A leucine in a helix of the target, a bacterial DUF302 domain-containing protein, sits in the middle of the site, with acidic residues close by on either side. The binder is a nanobody, and both chains are numbered sequentially, without an antibody numbering scheme. All structures and binding effects here are computed, and none is measured.

Target: MPDLIIKDSQLSVEEVIEKLKEAVPNNKFGILHSYDIKQTLAGKGQVLAEECHVFEICNPVVAKNILEKDMNLASVLPCRISVYTMDGATKVGMASPTKHIAQLTDLDLSLIIDPVEQALINIVDQSIA

Starting nanobody: QVKLEESGGGLVQAGGSLRLSCAASGRTFILKAMGWFRQTPGKERELVAAIRVRGPKIHYADSVKGRFTISRDNAKSTVYLQMNSLKPEDTAVYYCAALNYVTRELYWGPGTQVTVSS

A model of the two together, with the target as the first chain:
Amino acid sequence: MPDLIIKDSQLSVEEVIEKLKEAVPNNKFGILHSYDIKQTLAGKGQVLAEECHVFEICNPVVAKNILEKDMNLASVLPCRISVYTMDGATKVGMASPTKHIAQLTDLDLSLIIDPVEQALINIVDQSIA
Amino acid sequence: QVKLEESGGGLVQAGGSLRLSCAASGRTFILKAMGWFRQTPGKERELVAAIRVRGPKIHYADSVKGRFTISRDNAKSTVYLQMNSLKPEDTAVYYCAALNYVTRELYWGPGTQVTVSS
Repeated sequence: MPDLIIKDSQLSVEEVIEKLKEAVPNNKFGILHSYDIKQTLAGKGQVLAEECHVFEICNPVVAKNILEKDMNLASVLPCRISVYTMDGATKVGMASPTKHIAQLTDLDLSLIIDPVEQALINIVDQSIA
Repeated sequence: QVKLEESGGGLVQAGGSLRLSCAASGRTFILKAMGWFRQTPGKERELVAAIRVRGPKIHYADSVKGRFTISRDNAKSTVYLQMNSLKPEDTAVYYCAALNYVTRELYWGPGTQVTVSS
């Protein structure tokens, strides 16, 4: 199974971001930070032609439960969703928590992690609807 | 399409033992894992123990390792939680949960109270 989940949209980046900001709280997550990578690079003298936005999102209860099981997993949290342009389309992408966590621990956290992955997929799907 | 029902809860003195059972019925072939969460008033549910339907993977919360044992009877679609050396801090409502392999969502039982007196 691929480590990345990427979906295309005919909507503009702005439209997808507005829908994402609505979908995140509807799925019990919050946005901790957001980054406009193109703007940040331009401020540092580096030109990026494509749009690139990154959102750090978190369900605090789930995050606490994960970190209590293995604090080393802090290195792969919070979850991230990107909204960017490529080949004339808007794309929304995320890394698969179920794939990444399986590589990092012998613990079976599937009862916690699999529902998180589905909630993230739902957020992505709602942002491009 | 999957129903969970816990049993075996109750009142027990510290140092004692209880055995919880969770029977799954319905379309149980879609289950990936089953386990036990517990919840005290004012707090969120926390994972206590988990077991894969297939394969050997088991997980225990640090607070129960060495005292609790999870097991599964595949023929009956039932998981058990043997709780030994119980402490007052183990007092909680214990919920069975089962993970749908296809949807990645959890089915929940109604919960069973475990009360450990000092």

That leucine is the target's Leu111, initially surrounded by the binder's Ala33, Phe37, Ala50 and Leu99. It is flanked by a target loop bearing Asp108 and a helical stretch bearing Asp114 and Glu117. Each mutant carries two replacements in the binder and is compared with the parent sequence, the best design up to that point.

## Mutant 1: positions 32 and 57

With lysine 32 to tyrosine and lysine 57 to asparagine, the binder is predicted to hold the target less firmly. In the parent, Lys32 of CDR1 forms a salt bridge with the target's Asp114, and Lys57 of CDR2 rests against its Asp108. The mutant cannot be placed reliably. Removing two positive charges beside an acidic surface may explain the loss, but their effects cannot be separated.

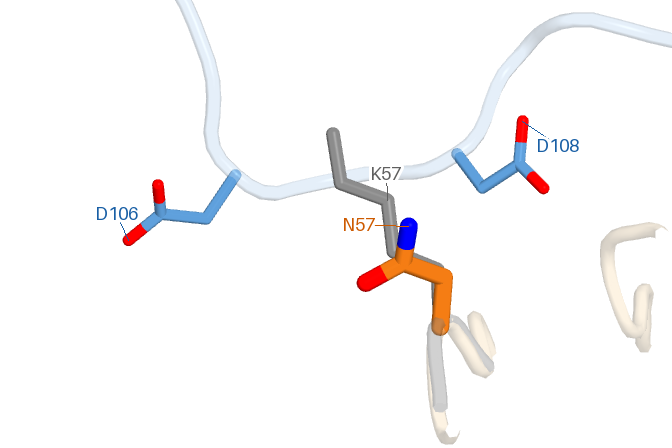
Lysine 57 to asparagine, laid onto the parent's pose near target Asp106 and Asp108, with the old side chain gray, the new one orange and target residues blue. Throughout, dashed lines are the polar contacts of just the one model drawn; the text follows the consensus of the predictions, so the two can differ.

## Mutant 2: positions 59 and 105

Carrying histidine 59 to tyrosine and glutamate 105 to leucine, the binder is predicted to bind better than the parent sequence. His59 in CDR2 touches the target's Lys69 and Leu107, while the larger tyrosine also reaches Asp108 and Leu109. In CDR3, Glu105 has no lasting contact, whereas leucine meets the target's Gln118 and removes a negative charge near an acidic helix. Either could help, although the binder's Leu99 loses touch with target Pro115. Both replacements carry forward.

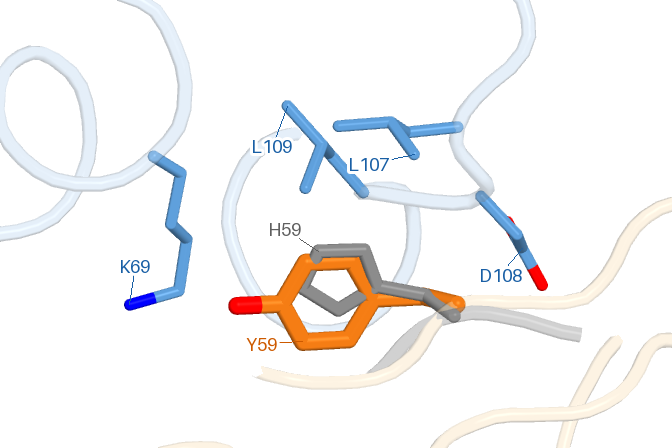
Histidine 59 to tyrosine, with target Lys69, Leu107, Asp108 and Leu109.

## Mutant 3: positions 59 and 99

Next come tyrosine 59 to leucine and leucine 99 to phenylalanine, and predicted binding worsens sharply. The parent's Tyr59 lies along the target loop, and Leu99 in CDR3 fits against target Ser110, Leu111 and Asp114. No dependable pose emerges. Leucine may cover the loop less well than a flat ring, or phenylalanine may crowd the helix.

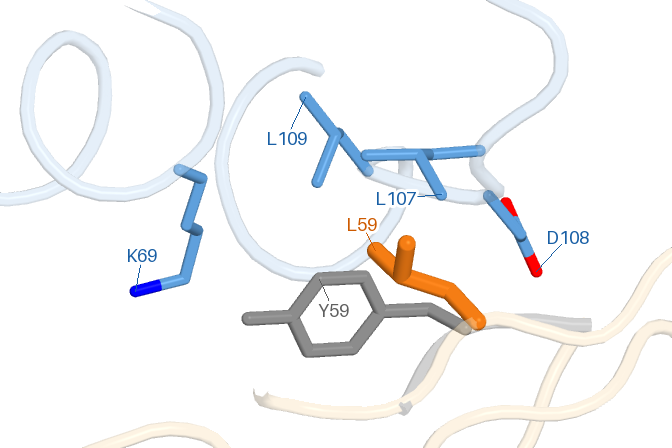
Tyrosine 59 to leucine, laid onto the parent's pose beside target Lys69, Leu107, Asp108 and Leu109.

## Mutant 4: positions 33 and 57

The mutant with alanine 33 to leucine and lysine 57 to alanine is a much weaker predicted binder than the parent sequence. Ala33 in CDR1 sits directly against the target's Leu111, and Lys57 against its Asp108. The new arrangement is uncertain. A bulky residue at 33 plausibly takes space that Leu111 needs, though shortening Lys57 may also cost contact.

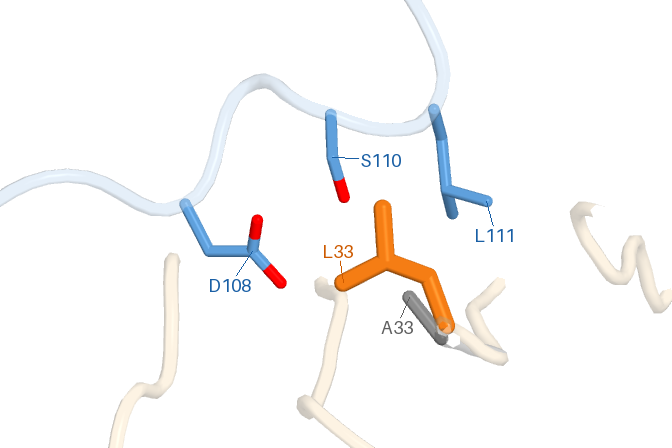
Alanine 33 to leucine, laid onto the parent's pose near target Asp108, Ser110 and Leu111.

## Mutant 5: positions 104 and 106

For arginine 104 to asparagine with leucine 106 to histidine, the computed result is a large loss in binding. The parent's Arg104 lies across target Asp114, forms a salt bridge with Glu117 and hydrogen-bonds to Gln118. Its CDR3 neighbor Leu106 covers target Leu111 and Pro115. Asparagine lacks arginine's reach and charge, and histidine is more polar than leucine, so either could explain why no convincing complex forms.

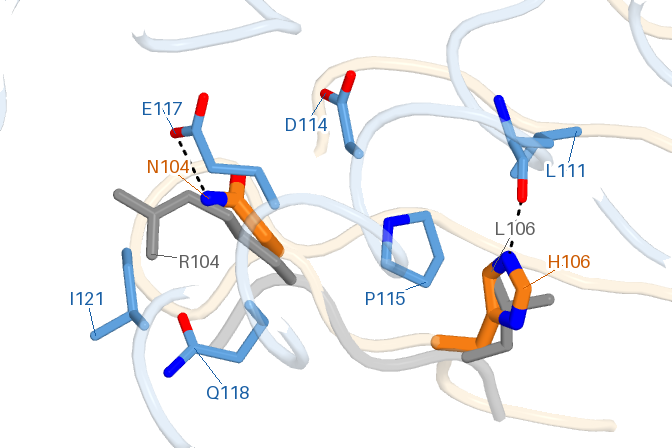
Arginine 104 to asparagine and leucine 106 to histidine, with target Leu111, Asp114, Pro115, Glu117, Gln118 and Ile121.

## Mutant 6: positions 52 and 103

The modelled interaction with the mutant carrying arginine 52 to asparagine and threonine 103 to serine is essentially unaffected. In CDR2, Arg52's salt bridge with target Asp108 gives way to a backbone hydrogen bond between Asn52 and that aspartate, and the binder's Lys57 gains contact with target Leu107. Either side chain at 103 only grazes target Gln118. The new contacts may offset the lost charge pair. The parent stays unchanged.

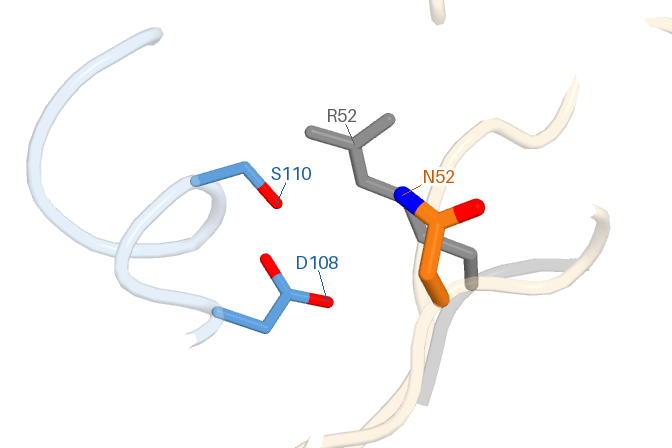
Arginine 52 to asparagine, with target Asp108 and Ser110.

## Mutant 7: positions 52 and 106

With arginine 52 to alanine and leucine 106 to glycine, the binder is expected to hold the target far less firmly, and its placement is unresolved. These replacements strip away the side chains that pair with target Asp108 and cover target Leu111 and Pro115. Since the previous mutant manages without the salt bridge, suspicion leans toward the bared hydrophobic patch, although alanine may not substitute as well as asparagine.

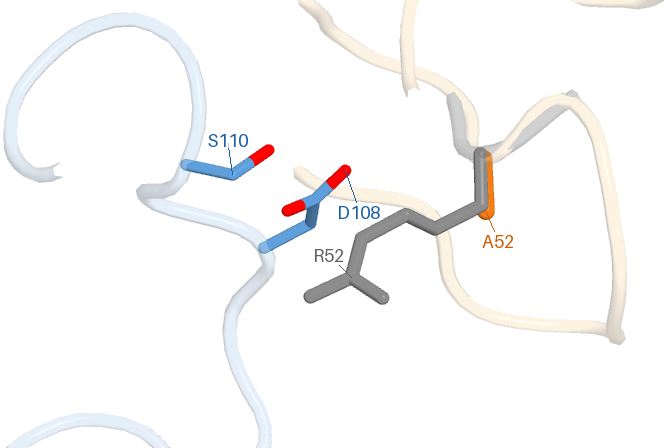
Arginine 52 to alanine, laid onto the parent's pose near target Asp108 and Ser110.

## Mutant 8: positions 59 and 104

Carrying tyrosine 59 to histidine and arginine 104 to histidine, the binder is predicted to bind far worse than the parent sequence. No trustworthy pose is found. Position 59 returns to the smaller ring that covered less of the target loop. At 104, a short and mostly neutral histidine probably cannot reproduce arginine's bonds to target Glu117 and Gln118.

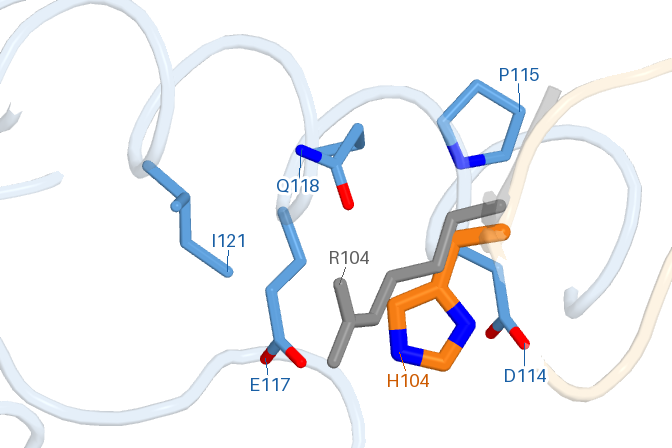
Arginine 104 to histidine, with target Asp114, Pro115, Glu117, Gln118 and Ile121.

## Mutant 9: positions 103 and 104

Here the replacements are threonine 103 to alanine and arginine 104 to methionine, and computed binding falls steeply, leaving no clear pose. The parent's Thr103 hardly reaches target Gln118, so Arg104 is the likelier cause. Methionine is long and flexible but uncharged, which suggests that length alone is not enough beside the target's Glu117.

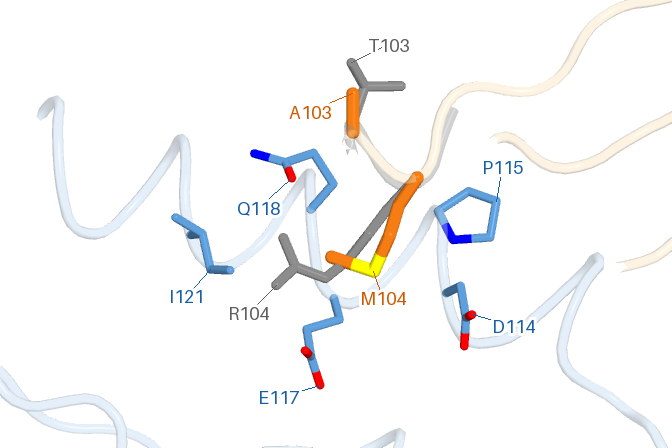
Arginine 104 to methionine and threonine 103 to alanine, with target Asp114, Pro115, Glu117, Gln118 and Ile121.

## Mutant 10: positions 51 and 52

The mutant with isoleucine 51 to phenylalanine and arginine 52 to tryptophan is a far weaker binder in the prediction. In the parent, Ile51 merely brushes target Asp108, while Arg52 pairs with it. The mutant has no well-defined pose. Two large aromatic side chains may distort CDR2 or crowd an aspartate better suited to polar partners.

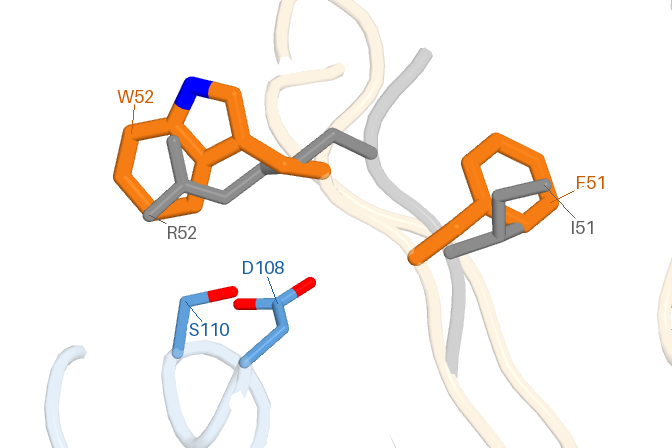
Arginine 52 to tryptophan and isoleucine 51 to phenylalanine, laid onto the parent's pose near target Asp108 and Ser110.

## Mutant 11: positions 33 and 58

For alanine 33 to serine with isoleucine 58 to threonine, the predicted result is a gain in binding over the parent sequence. Ser33 keeps alanine's contact with target Leu111 and adds hydrogen bonds to Asp108 and Ser110, and the binder's Lys32 now touches Ser110 too. Position 58 in CDR2 keeps its backbone-to-backbone hydrogen bond with Asp108. Serine, which offers a hydroxyl with little bulk, is the more plausible contributor, though it is not tested alone. Both replacements enter the parent sequence.

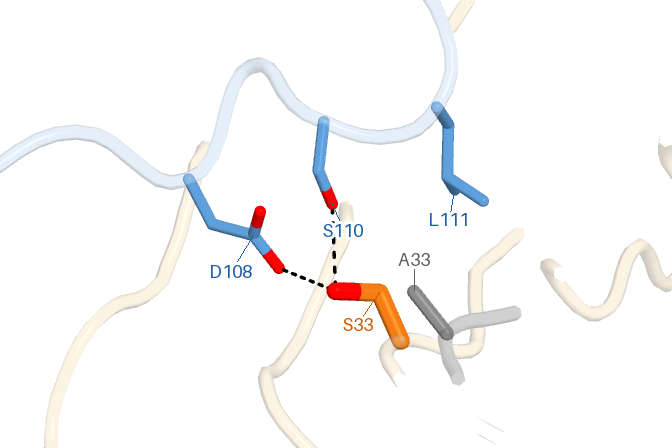
Alanine 33 to serine, with target Asp108, Ser110 and Leu111.

## Mutant 12: positions 51 and 105

With isoleucine 51 to leucine and leucine 105 to valine, the modelled interaction suffers badly, and no reliable pose remains. In the current parent, Ile51 only skims target Asp108, and Leu105 only skims target Gln118. Such faint contacts do not explain the loss. Altered side-chain branching might disturb the nanobody's own loops.

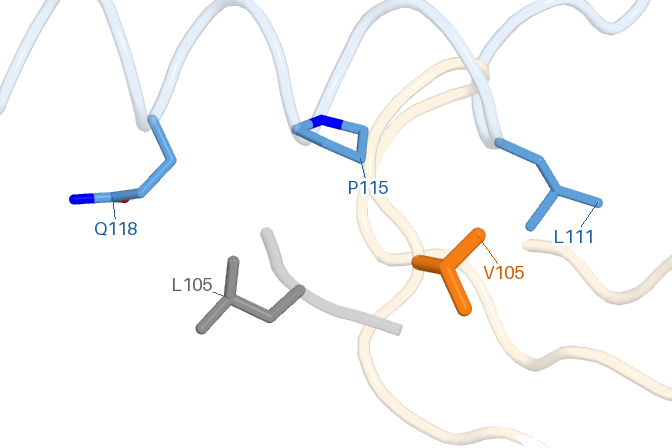
Leucine 105 to valine, laid onto the parent's pose near target Leu111, Pro115 and Gln118.

## Mutant 13: positions 59 and 98

With tyrosine 59 to histidine and alanine 98 to valine, the binder is predicted to hold the target much less firmly. His59 retains target Lys69, Asp108 and Leu109 but lets go of Leu107. At 98 in CDR3, valine makes only marginal contact with target Leu111, as alanine does. The contact change seems small for such a loss, so valine may also strain the base of CDR3.

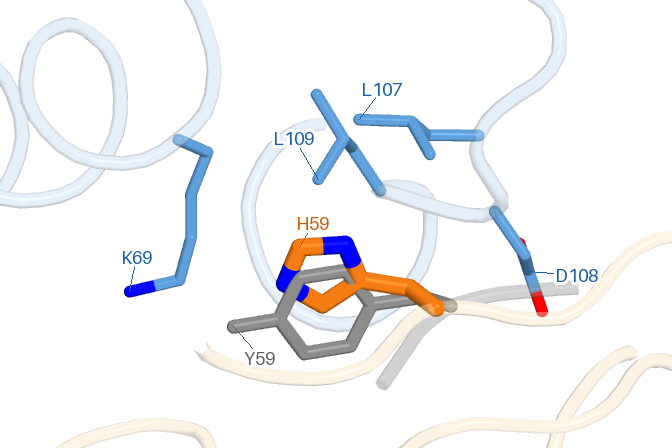
Tyrosine 59 to histidine, with target Lys69, Leu107, Asp108 and Leu109.

## Mutant 14: positions 50 and 106

Carrying alanine 50 to isoleucine and leucine 106 to glutamate, the binder is expected to bind far worse than the parent sequence. Ala50 in CDR2 and Leu106 both border the target's Leu111, and the mutant finds no credible fit. Isoleucine may overfill that space, while glutamate brings a negative charge to a nonpolar patch near target Asp114.

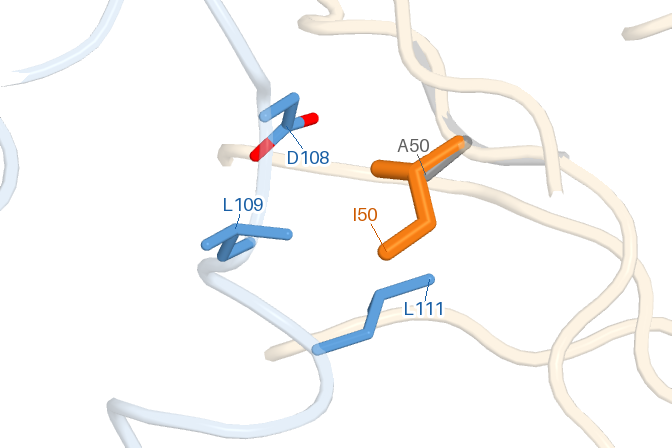
Alanine 50 to isoleucine, laid onto the parent's pose near target Asp108, Leu109 and Leu111.

## Mutant 15: positions 59 and 103

This mutant pairs tyrosine 59 to histidine with threonine 103 to serine, and predicted binding worsens. His59 touches the same target residues as tyrosine, and position 103 stays at the fringe of target Gln118, so contacts alone give no explanation. Because Ser103 appears in mutant 6 without a net penalty, histidine is the likelier cause, perhaps through a looser fit on the loop.

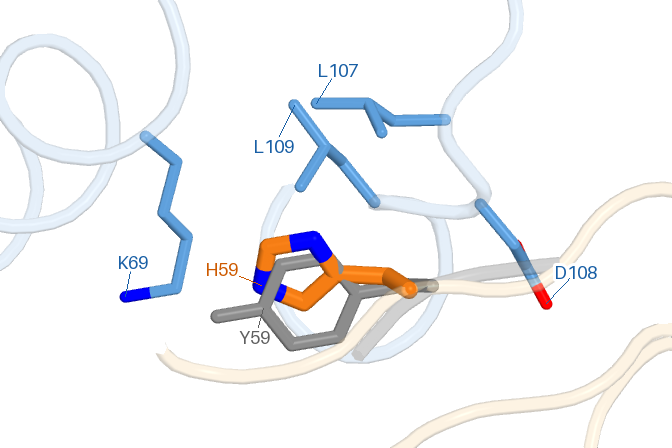
Tyrosine 59 to histidine, shown beside target Lys69, Leu107, Asp108 and Leu109.

## Mutant 16: positions 57 and 58

The mutant with lysine 57 to asparagine and threonine 58 to isoleucine is a stronger predicted binder than the parent sequence. In this parent, Lys57 hydrogen-bonds to the backbone of target Ala102 and Thr105 and touches Asp106, Leu107 and Asp108. The shorter Asn57 bonds to the backbone of Asp106 instead, resting against Asp106 and Asp108. The restored Ile58 keeps the backbone bond to Asp108.

Asparagine may suit the loop more closely, or isoleucine may steady CDR2. Both are kept. Asn57 also appears in mutant 1, so that loss may stem from Tyr32 or from the different parent.

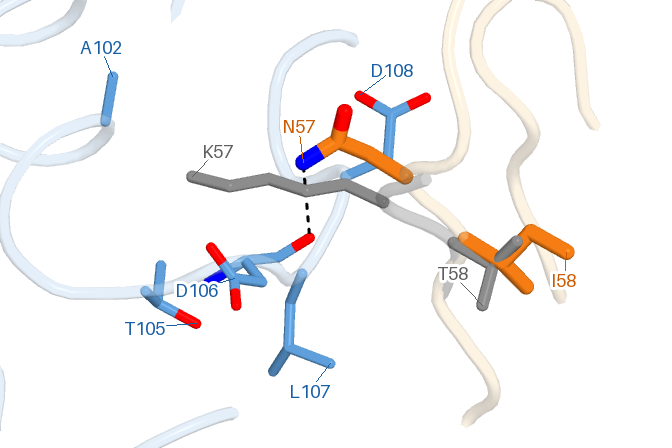
Lysine 57 to asparagine and threonine 58 to isoleucine, with target Ala102, Thr105, Asp106, Leu107 and Asp108.

## What the target wants from a binder

Mutant 16 is the best design overall, differing from the start by Ser33, Asn57, Tyr59 and Leu105. Its predicted binding is far better than the starting nanobody's, and its modelled interface is moderately confident.

Final nanobody: QVKLEESGGGLVQAGGSLRLSCAASGRTFILKSMGWFRQTPGKERELVAAIRVRGPNIYYADSVKGRFTISRDNAKSTVYLQMNSLKPEDTAVYYCAALNYVTRLLYWGPGTQVTVSS

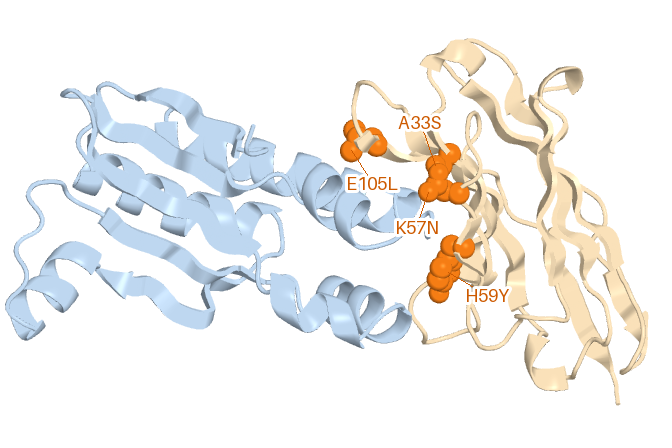
The final complex, with the target pale blue, the binder pale orange and side chains that differ from the start as orange spheres.

The predictions favor a snug enclosure for the target's Leu111, with small binder residues at 33 and 50 and hydrophobic ones at 37 and 106. Serine at 33 also reaches polar target neighbors. Along the target's Asp108 loop, they favor tyrosine at binder position 59, a polar residue such as arginine or asparagine at 52, and asparagine at 57 alongside Ile58, which binds through its backbone. Against the acidic helix, they favor keeping the binder's Lys32 for Asp114, Arg104 for Glu117 and Gln118, and Leu99 for packing.

The predictions argue against added bulk at binder positions 33, 50 and 99, smaller residues at 59, loss of arginine at 104, and glycine or polar residues at 106. Even the barely contacting positions 51, 98 and 105 call for caution. Because every replacement comes paired with another, these preferences for individual positions remain inferences.